The target was the bacterial large ribosomal subunit protein uL6. The site lay across several of its strands and the neighbouring loops, where a 73-residue minibinder rested its first and third helices.

Target sequence: MSRIGKQPIIIPTGVEVKIEGQIITVKGPKGEIKQSVIAGILVAKKENELIVAPVKESKQWSKFWGLTRALLHNNIVGVNEGFVKKLEMVGVGYKAAMSDSRTLKIEAGFSHSVMMIVPDGLTATAEKSNITISGFDKQKVGQFAAKIRAIRPPEPYKGKGIRYQGEKVRRKEGKKAAAVK

Starting binder sequence: DEEMEEAEENLMGNFDYQLKAKGIKGNVRRVRRRMRRALRKAAKDGDFIKMIRAAAEVIEEVEAEAEEEAEEQ

Co-folded model of the target and the binder:
Amino acid sequence: MSRIGKQPIIIPTGVEVKIEGQIITVKGPKGEIKQSVIAGILVAKKENELIVAPVKESKQWSKFWGLTRALLHNNIVGVNEGFVKKLEMVGVGYKAAMSDSRTLKIEAGFSHSVMMIVPDGLTATAEKSNITISGFDKQKVGQFAAKIRAIRPPEPYKGKGIRYQGEKVRRKEGKKAAAVK
Amino acid sequence: DEEMEEAEENLMGNFDYQLKAKGIKGNVRRVRRRMRRALRKAAKDGDFIKMIRAAAEVIEEVEAEAEEEAEEQ
Repeated sequence: MSRIGKQPIIIPTGVEVKIEGQIITVKGPKGEIKQSVIAGILVAKKENELIVAPVKESKQWSKFWGLTRALLHNNIVGVNEGFVKKLEMVGVGYKAAMSDSRTLKIEAGFSHSVMMIVPDGLTATAEKSNITISGFDKQKVGQFAAKIRAIRPPEPYKGKGIRYQGEKVRRKEGKKAAAVK
Repeated sequence: DEEMEEAEENLMGNFDYQLKAKGIKGNVRRVRRRMRRALRKAAKDGDFIKMIRAAAEVIEEVEAEAEEEAEEQ
């Protein structure tokens, strides 16, 4: 009960939100996305705030409420600012390049190059060992980045592979004794 | 005011979707009037959260009534 309205989503200047039943259209400088919301969740807009509420208060619907709110918030952020994932390749001969505007070519220690098609709504760039994936749909950006990383995940001994920029990779070899202190 | 009118329209559209999704076909005009009345009553205080709560309550009531009718058949 008191949870309704405690976490409104702020609609920034430059973003428009239109509610037509359970279809929420979010339009901003980076693009436009339509989001359907499951039955049992209410969405309403007042001024620059978007409020999401469940019809029934329960543990199950609190979960659906949270997921729906996160999706809508991400849509607003995505069309306003955009989402970016950066990957880096570690290893001799590991590199990536754009074969064309929609095809990413990856050299990752296989006997052949791995060719990946960049999904619609995403933009990819590659320069030697660095890959940048961007788009306004957080899920699509994350999914494609994860698919690239999965081609050759970082191994724990030398750290060779494809990782997210800033990803902490556990190294097992040569763990030093703690400093005297 | 205009903010409360927009909210009413949002919630009425949501209500129509809820009726369709749950297969509620009987007395649609009657239950829509019931919803609009509840929303307008809640809106008199200018309390947006109160309007949303009122909508949720009407939806629950209508759903429960439809469930009872189905069980009697």

Target residues L42, A44, I51 and V55 formed a nonpolar patch, bordered by K45, K46 and K56. Each round edited the best design so far, called the template. All structures and outcomes here were computed predictions, and none was tested experimentally.

## Round 1: I59F and E63K

If I59F and E63K were applied together, predicted binding went down. Binder I59, in helix 3, had lain against target L42 and V55, while E63 had only grazed target K56. The variant could not be placed reliably. A bulky ring or repulsion between lysines could have been responsible, and neither edit was kept.

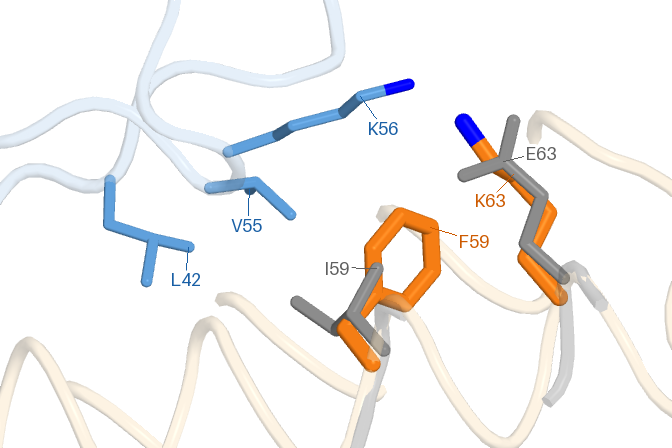
I59F and E63K beside target L42, V55 and K56, with old side chains in gray, new ones in orange and target residues in blue. Only one of the repeated predictions is pictured each time, with dashes for its possible hydrogen bonds; the text goes by what most predictions agree on, which may be fewer bonds.

## Round 2: N14Q and E72A

In this binder, N14Q with E72A boosted predicted binding, and both entered the template. In helix 1, N14 had touched only target L42. The longer glutamine also reached G21, Q22 and V43, and hydrogen-bonded to the V43 backbone. This plausibly outweighed the loss of binder N10's backbone bond to target K45, although E72A, away from the interface, was not tested separately.

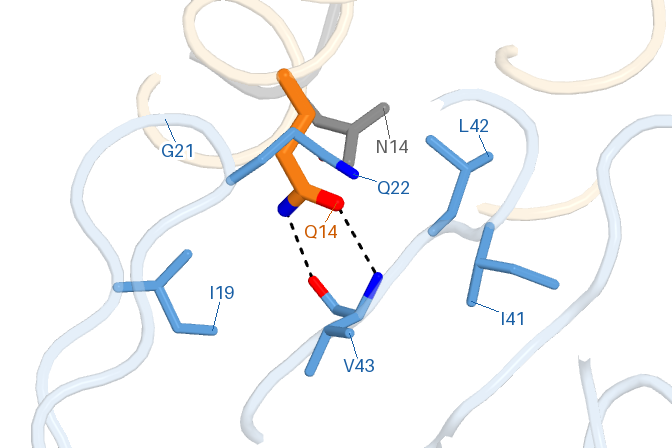
N14Q beside target G21, Q22, L42 and V43.

## Round 3: Q14Y and I49F

The prediction for Q14Y with I49F was a probable large loss in affinity, so the template stood. No dependable binding arrangement emerged. Tyrosine removed the amide that had bonded to target V43, while phenylalanine enlarged a helix 3 side chain resting on target I4. Either could have spoiled the fit.

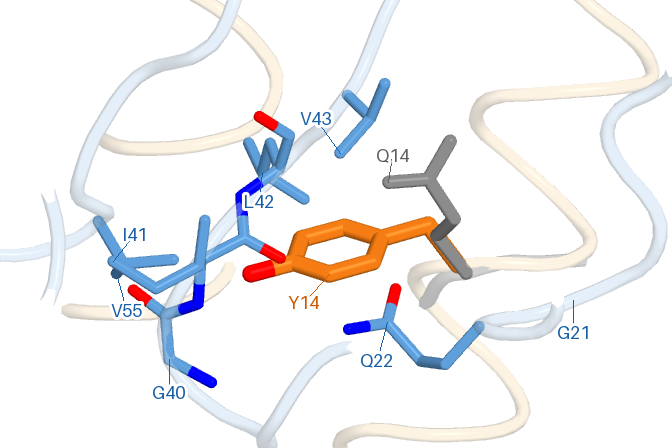
Q14Y, overlaid on the earlier pose, near target Q22, L42 and V43.

## Round 4: E60L

Taken alone, E60L was predicted to bind more tightly than the template, and it was carried forward. Both side chains at this helix 3 position touched target V55 and K56. Leucine probably better suited the valine and the hydrocarbon stem of the lysine, covering them without burying a charge.

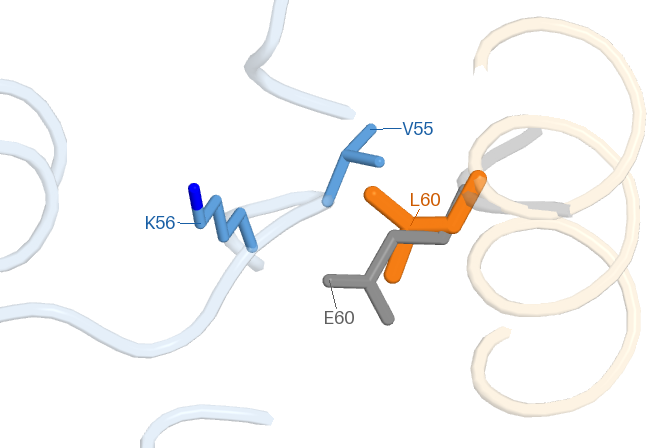
E60L beside target V55 and K56.

## Round 5: Y17Q and L60F

When introduced together, Y17Q and L60F severely impaired modelled binding and were discarded. Binder Y17, in helix 1, had covered target Q22 and A39, and L60 had met target V55 and K56. The variant's placement was uncertain, so lost aromatic packing at 17 and crowding at 60 both remained possible causes.

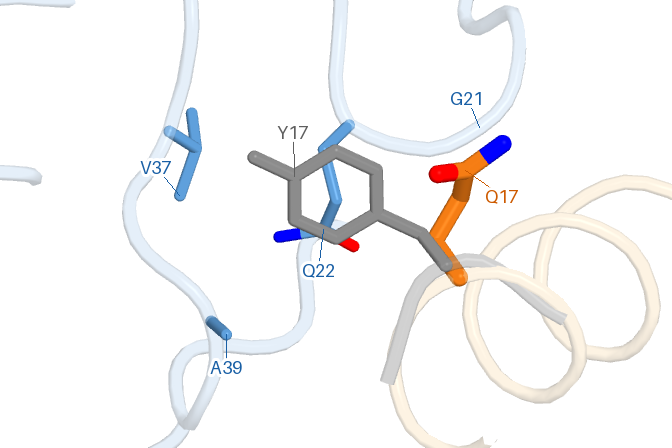
Y17Q beside target Q22, V37 and A39.

## Round 6: Q14F and I59W

With Q14F and I59W applied, predicted binding fell sharply, and neither was retained. No trustworthy complex was obtained. Phenylalanine could not reproduce glutamine's hydrogen bond to target V43, and tryptophan may have been too large for the space isoleucine filled against target L42 and V55.

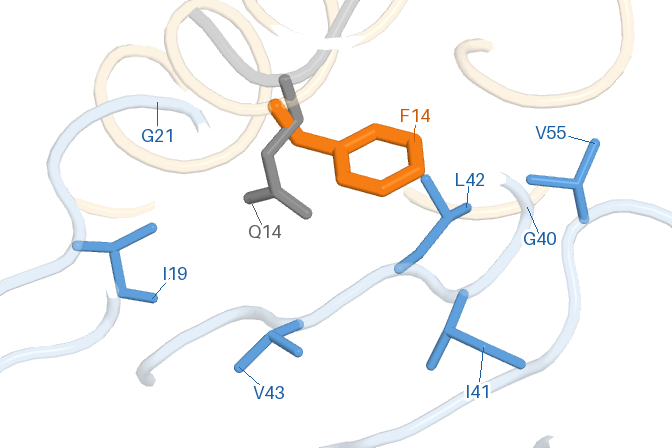
Q14F beside target G21, L42 and V43.

## Round 7: I49W

In this binder, I49W did not appreciably alter predicted binding, and isoleucine stayed. Tryptophan preserved the contact with target I51 but exchanged I4 and G5 for K6. The position apparently had room for a ring, which hinted that Q14Y had been the more damaging edit in round 3.

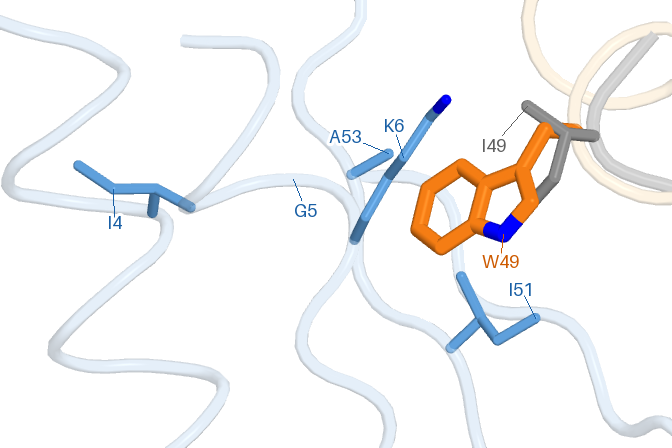
I49W beside target I4, G5, K6 and I51.

## Round 8: N10M and Q18F

For N10M with Q18F, both in helix 1, the computed verdict was a large loss in affinity, and the pair was rejected. Methionine kept the contact with target I19 and added K45. Phenylalanine gave up glutamine's packing against target A39 and its hydrogen bond to the G40 backbone, and binder I59 lost target L42. The two edits' effects could not be separated here.

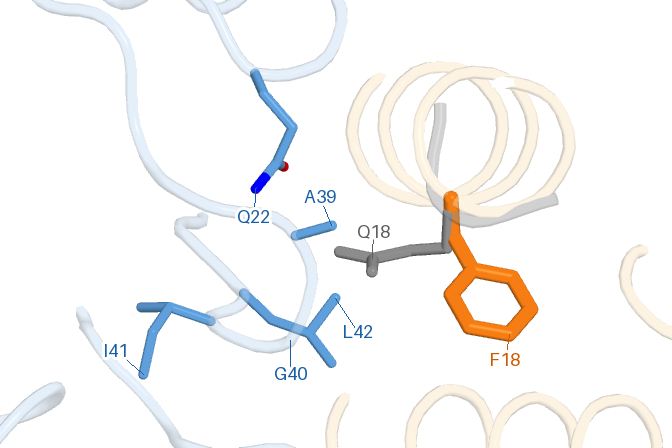
Q18F beside target Q22, A39 and G40.

## Round 9: Q18F and K25T

The variant with Q18F and K25T was expected to bind more tightly than the template, and replaced it. The contacts did not explain why. F18 again lost target A39 and G40, and binder loop position 25 had no lasting contact before or after. Since round 8 shared Q18F, the contrast suggested harm from N10M, help from K25T, or both.

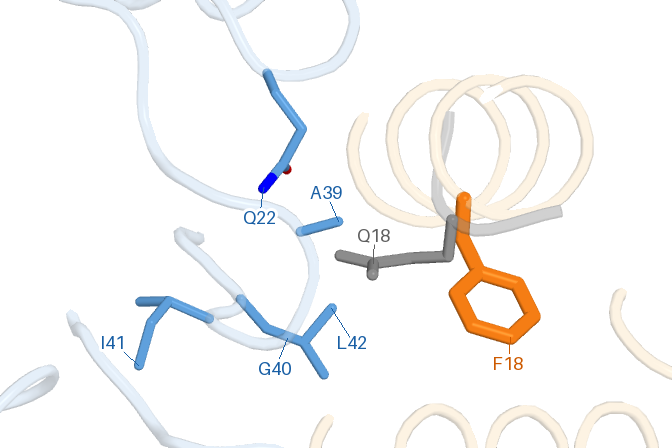
Q18F near target A39, G40 and L42.

## Round 10: Q14V and E63F

Once introduced, Q14V and E63F greatly impaired predicted binding, leaving the template unchanged. The binder found no well-defined position. Valine, short and poorly suited to helices, lacked the amide that had bonded to target V43, while phenylalanine removed a negative charge near target K56. Both may have contributed.

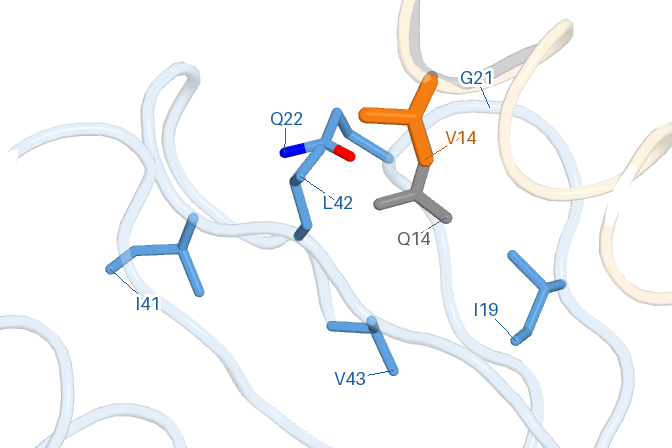
Q14V, overlaid on the earlier pose, near target G21, Q22, L42 and V43.

## Round 11: N10S and V31K

When N10S and V31K were applied, predicted binding stayed roughly flat, and neither was adopted. Serine touched target I19 as asparagine had, suggesting that this contact needed no amide. Binder position 31, in helix 2, made no persistent contact in either form.

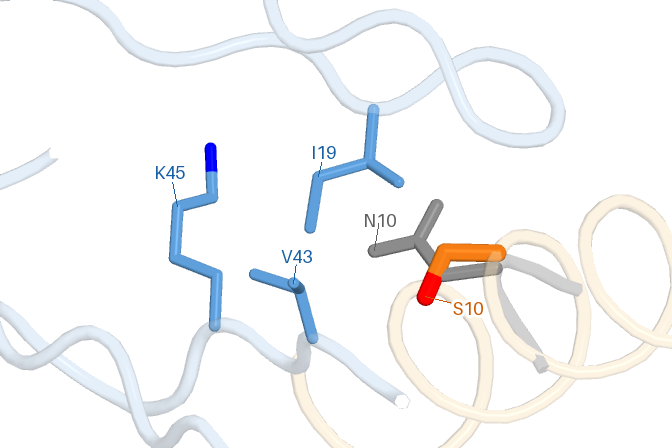
N10S beside target I19, V43 and K45.

## Round 12: F48L and E68A

In this binder, F48L with E68A raised predicted affinity, and both helix 3 edits were kept. Leucine retained phenylalanine's contacts with target A44, K45, K46 and I51, whereas position 68 stayed off the interface. Binder I49 regained target I51 and binder I59 regained target L42, though Q14 lost target G21 and Q22. The smaller leucine may have let the helix settle better, but its effect was not isolated.

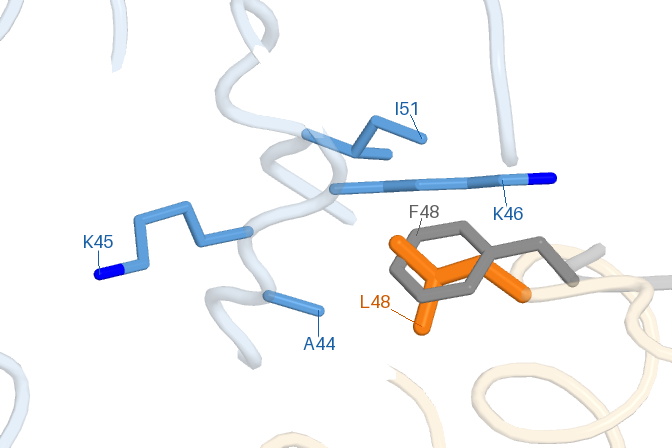
F48L beside target A44, K45, K46 and I51.

## Round 13: Q14F and A56Y

The reading for Q14F with A56Y was a steep loss in predicted affinity, and both were dropped. No convincing pose was found. The hydrogen-bonding amide facing target V43 was again removed, and a rigid ring replaced the helix 3 alanine against target V55. Q14F had accompanied a large loss before, so the tyrosine's role remained unclear.

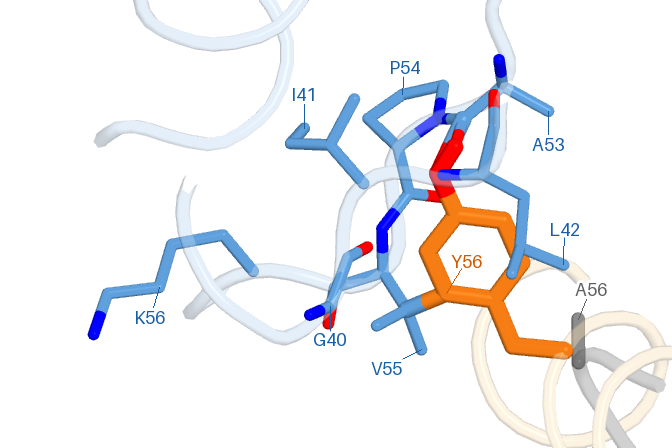
A56Y beside target L42, A53 and V55.

## Round 14: I52H and A55E

The variant carrying I52H and A55E was predicted to bind far less tightly than the template, which was retained. In helix 3, I52 had nestled among target I4, L42, A44 and I51, while A55 had just brushed L42. Polar side chains were probably costly to bury on this nonpolar patch, although the new arrangement was too uncertain to interpret.

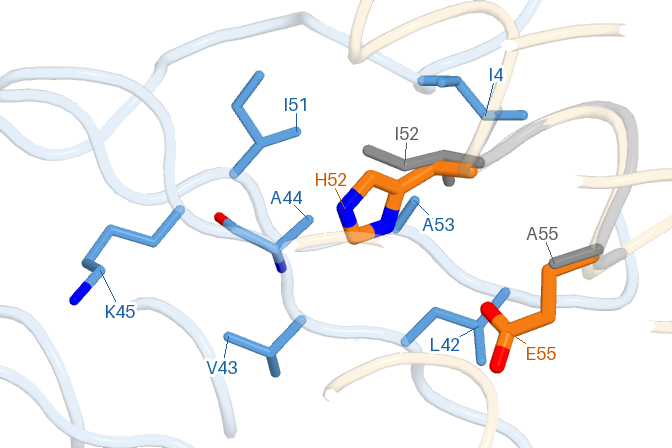
I52H and A55E, overlaid on the earlier pose, near target I4, L42, A44 and I51.

## Round 15: N10I and I59M

When introduced, N10I and I59M had little effect on modelled binding and were not carried forward. Isoleucine still met target I19, and methionine still met target L42 and V55. Binder Q14 gained a backbone hydrogen bond to target G21, while binder E63 lost a salt bridge to target K56, changes that may have offset each other.

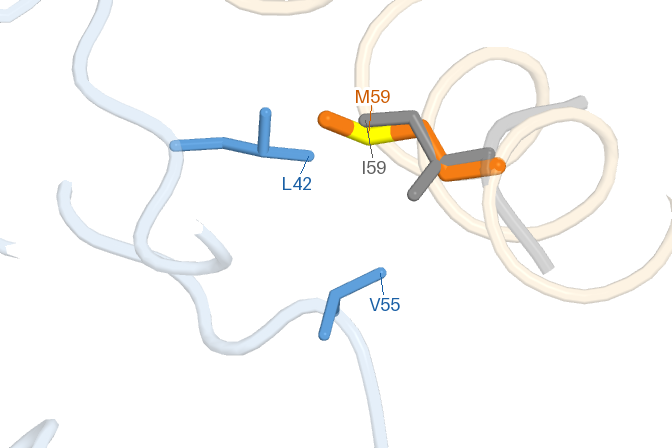
I59M beside target L42 and V55.

## Round 16: L48S and A56K

With L48S and A56K applied, predicted binding remained about level, so the template stood. Serine kept only target K46, losing A44, K45 and I51. Lysine maintained the contact with target V55 and added a salt bridge to target E57, which may have compensated for the lost packing.

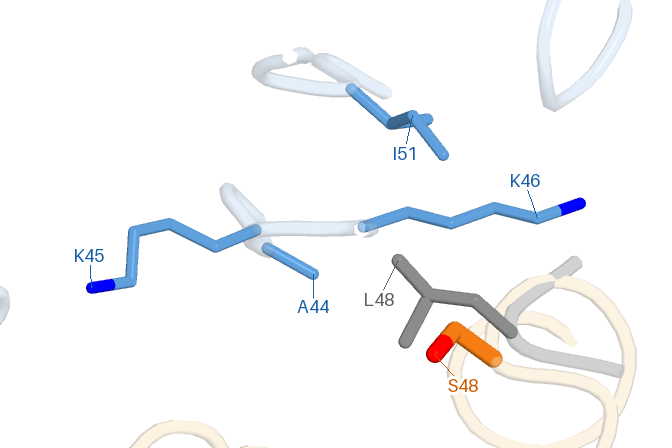
L48S beside target A44, K45, K46 and I51.

## The resulting design

The best design was that of round 12, predicted to bind far better than the start. It carried N14Q, Q18F, K25T, F48L, E60L, E68A and E72A.

Final binder sequence: DEEMEEAEENLMGQFDYFLKAKGITGNVRRVRRRMRRALRKAAKDGDLIKMIRAAAEVILEVEAEAEAEAEAQ

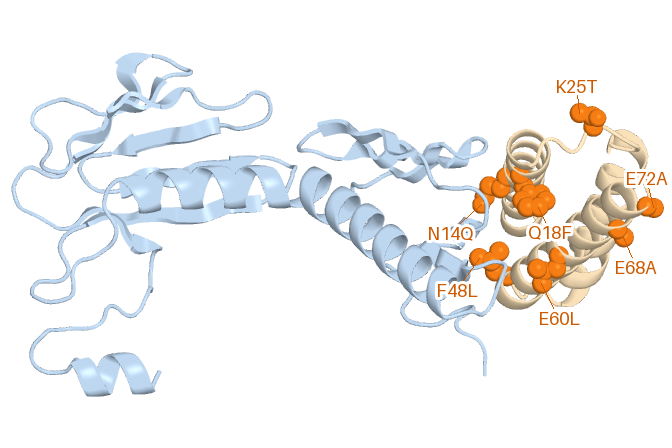
The final complex, with the target in pale blue, the binder in pale orange and side chains that differ from the start as orange spheres.

The predictions favored a largely aliphatic face on binder helix 3, with L48, I49, I52, A56, I59 and L60 covering target I4, L42, A44, I51 and V55. Leucine at 60 had the most direct support. Tryptophan was tolerated at 49, as were, within paired edits, methionine at 59 and serine at 48 alongside lysine at 56.

On helix 1, they favored glutamine at 14, bonded to the target V43 backbone, with Y17 lying over target Q22 and A39. At the rim, binder E6 and E63 paired with target K45 and K56. The changes to avoid, with the caveat that each was tried only in a pair, were aromatic residues or valine at 14, rings at 59 or 60, polar residues at 52 and 55, and replacement of Y17 or E63.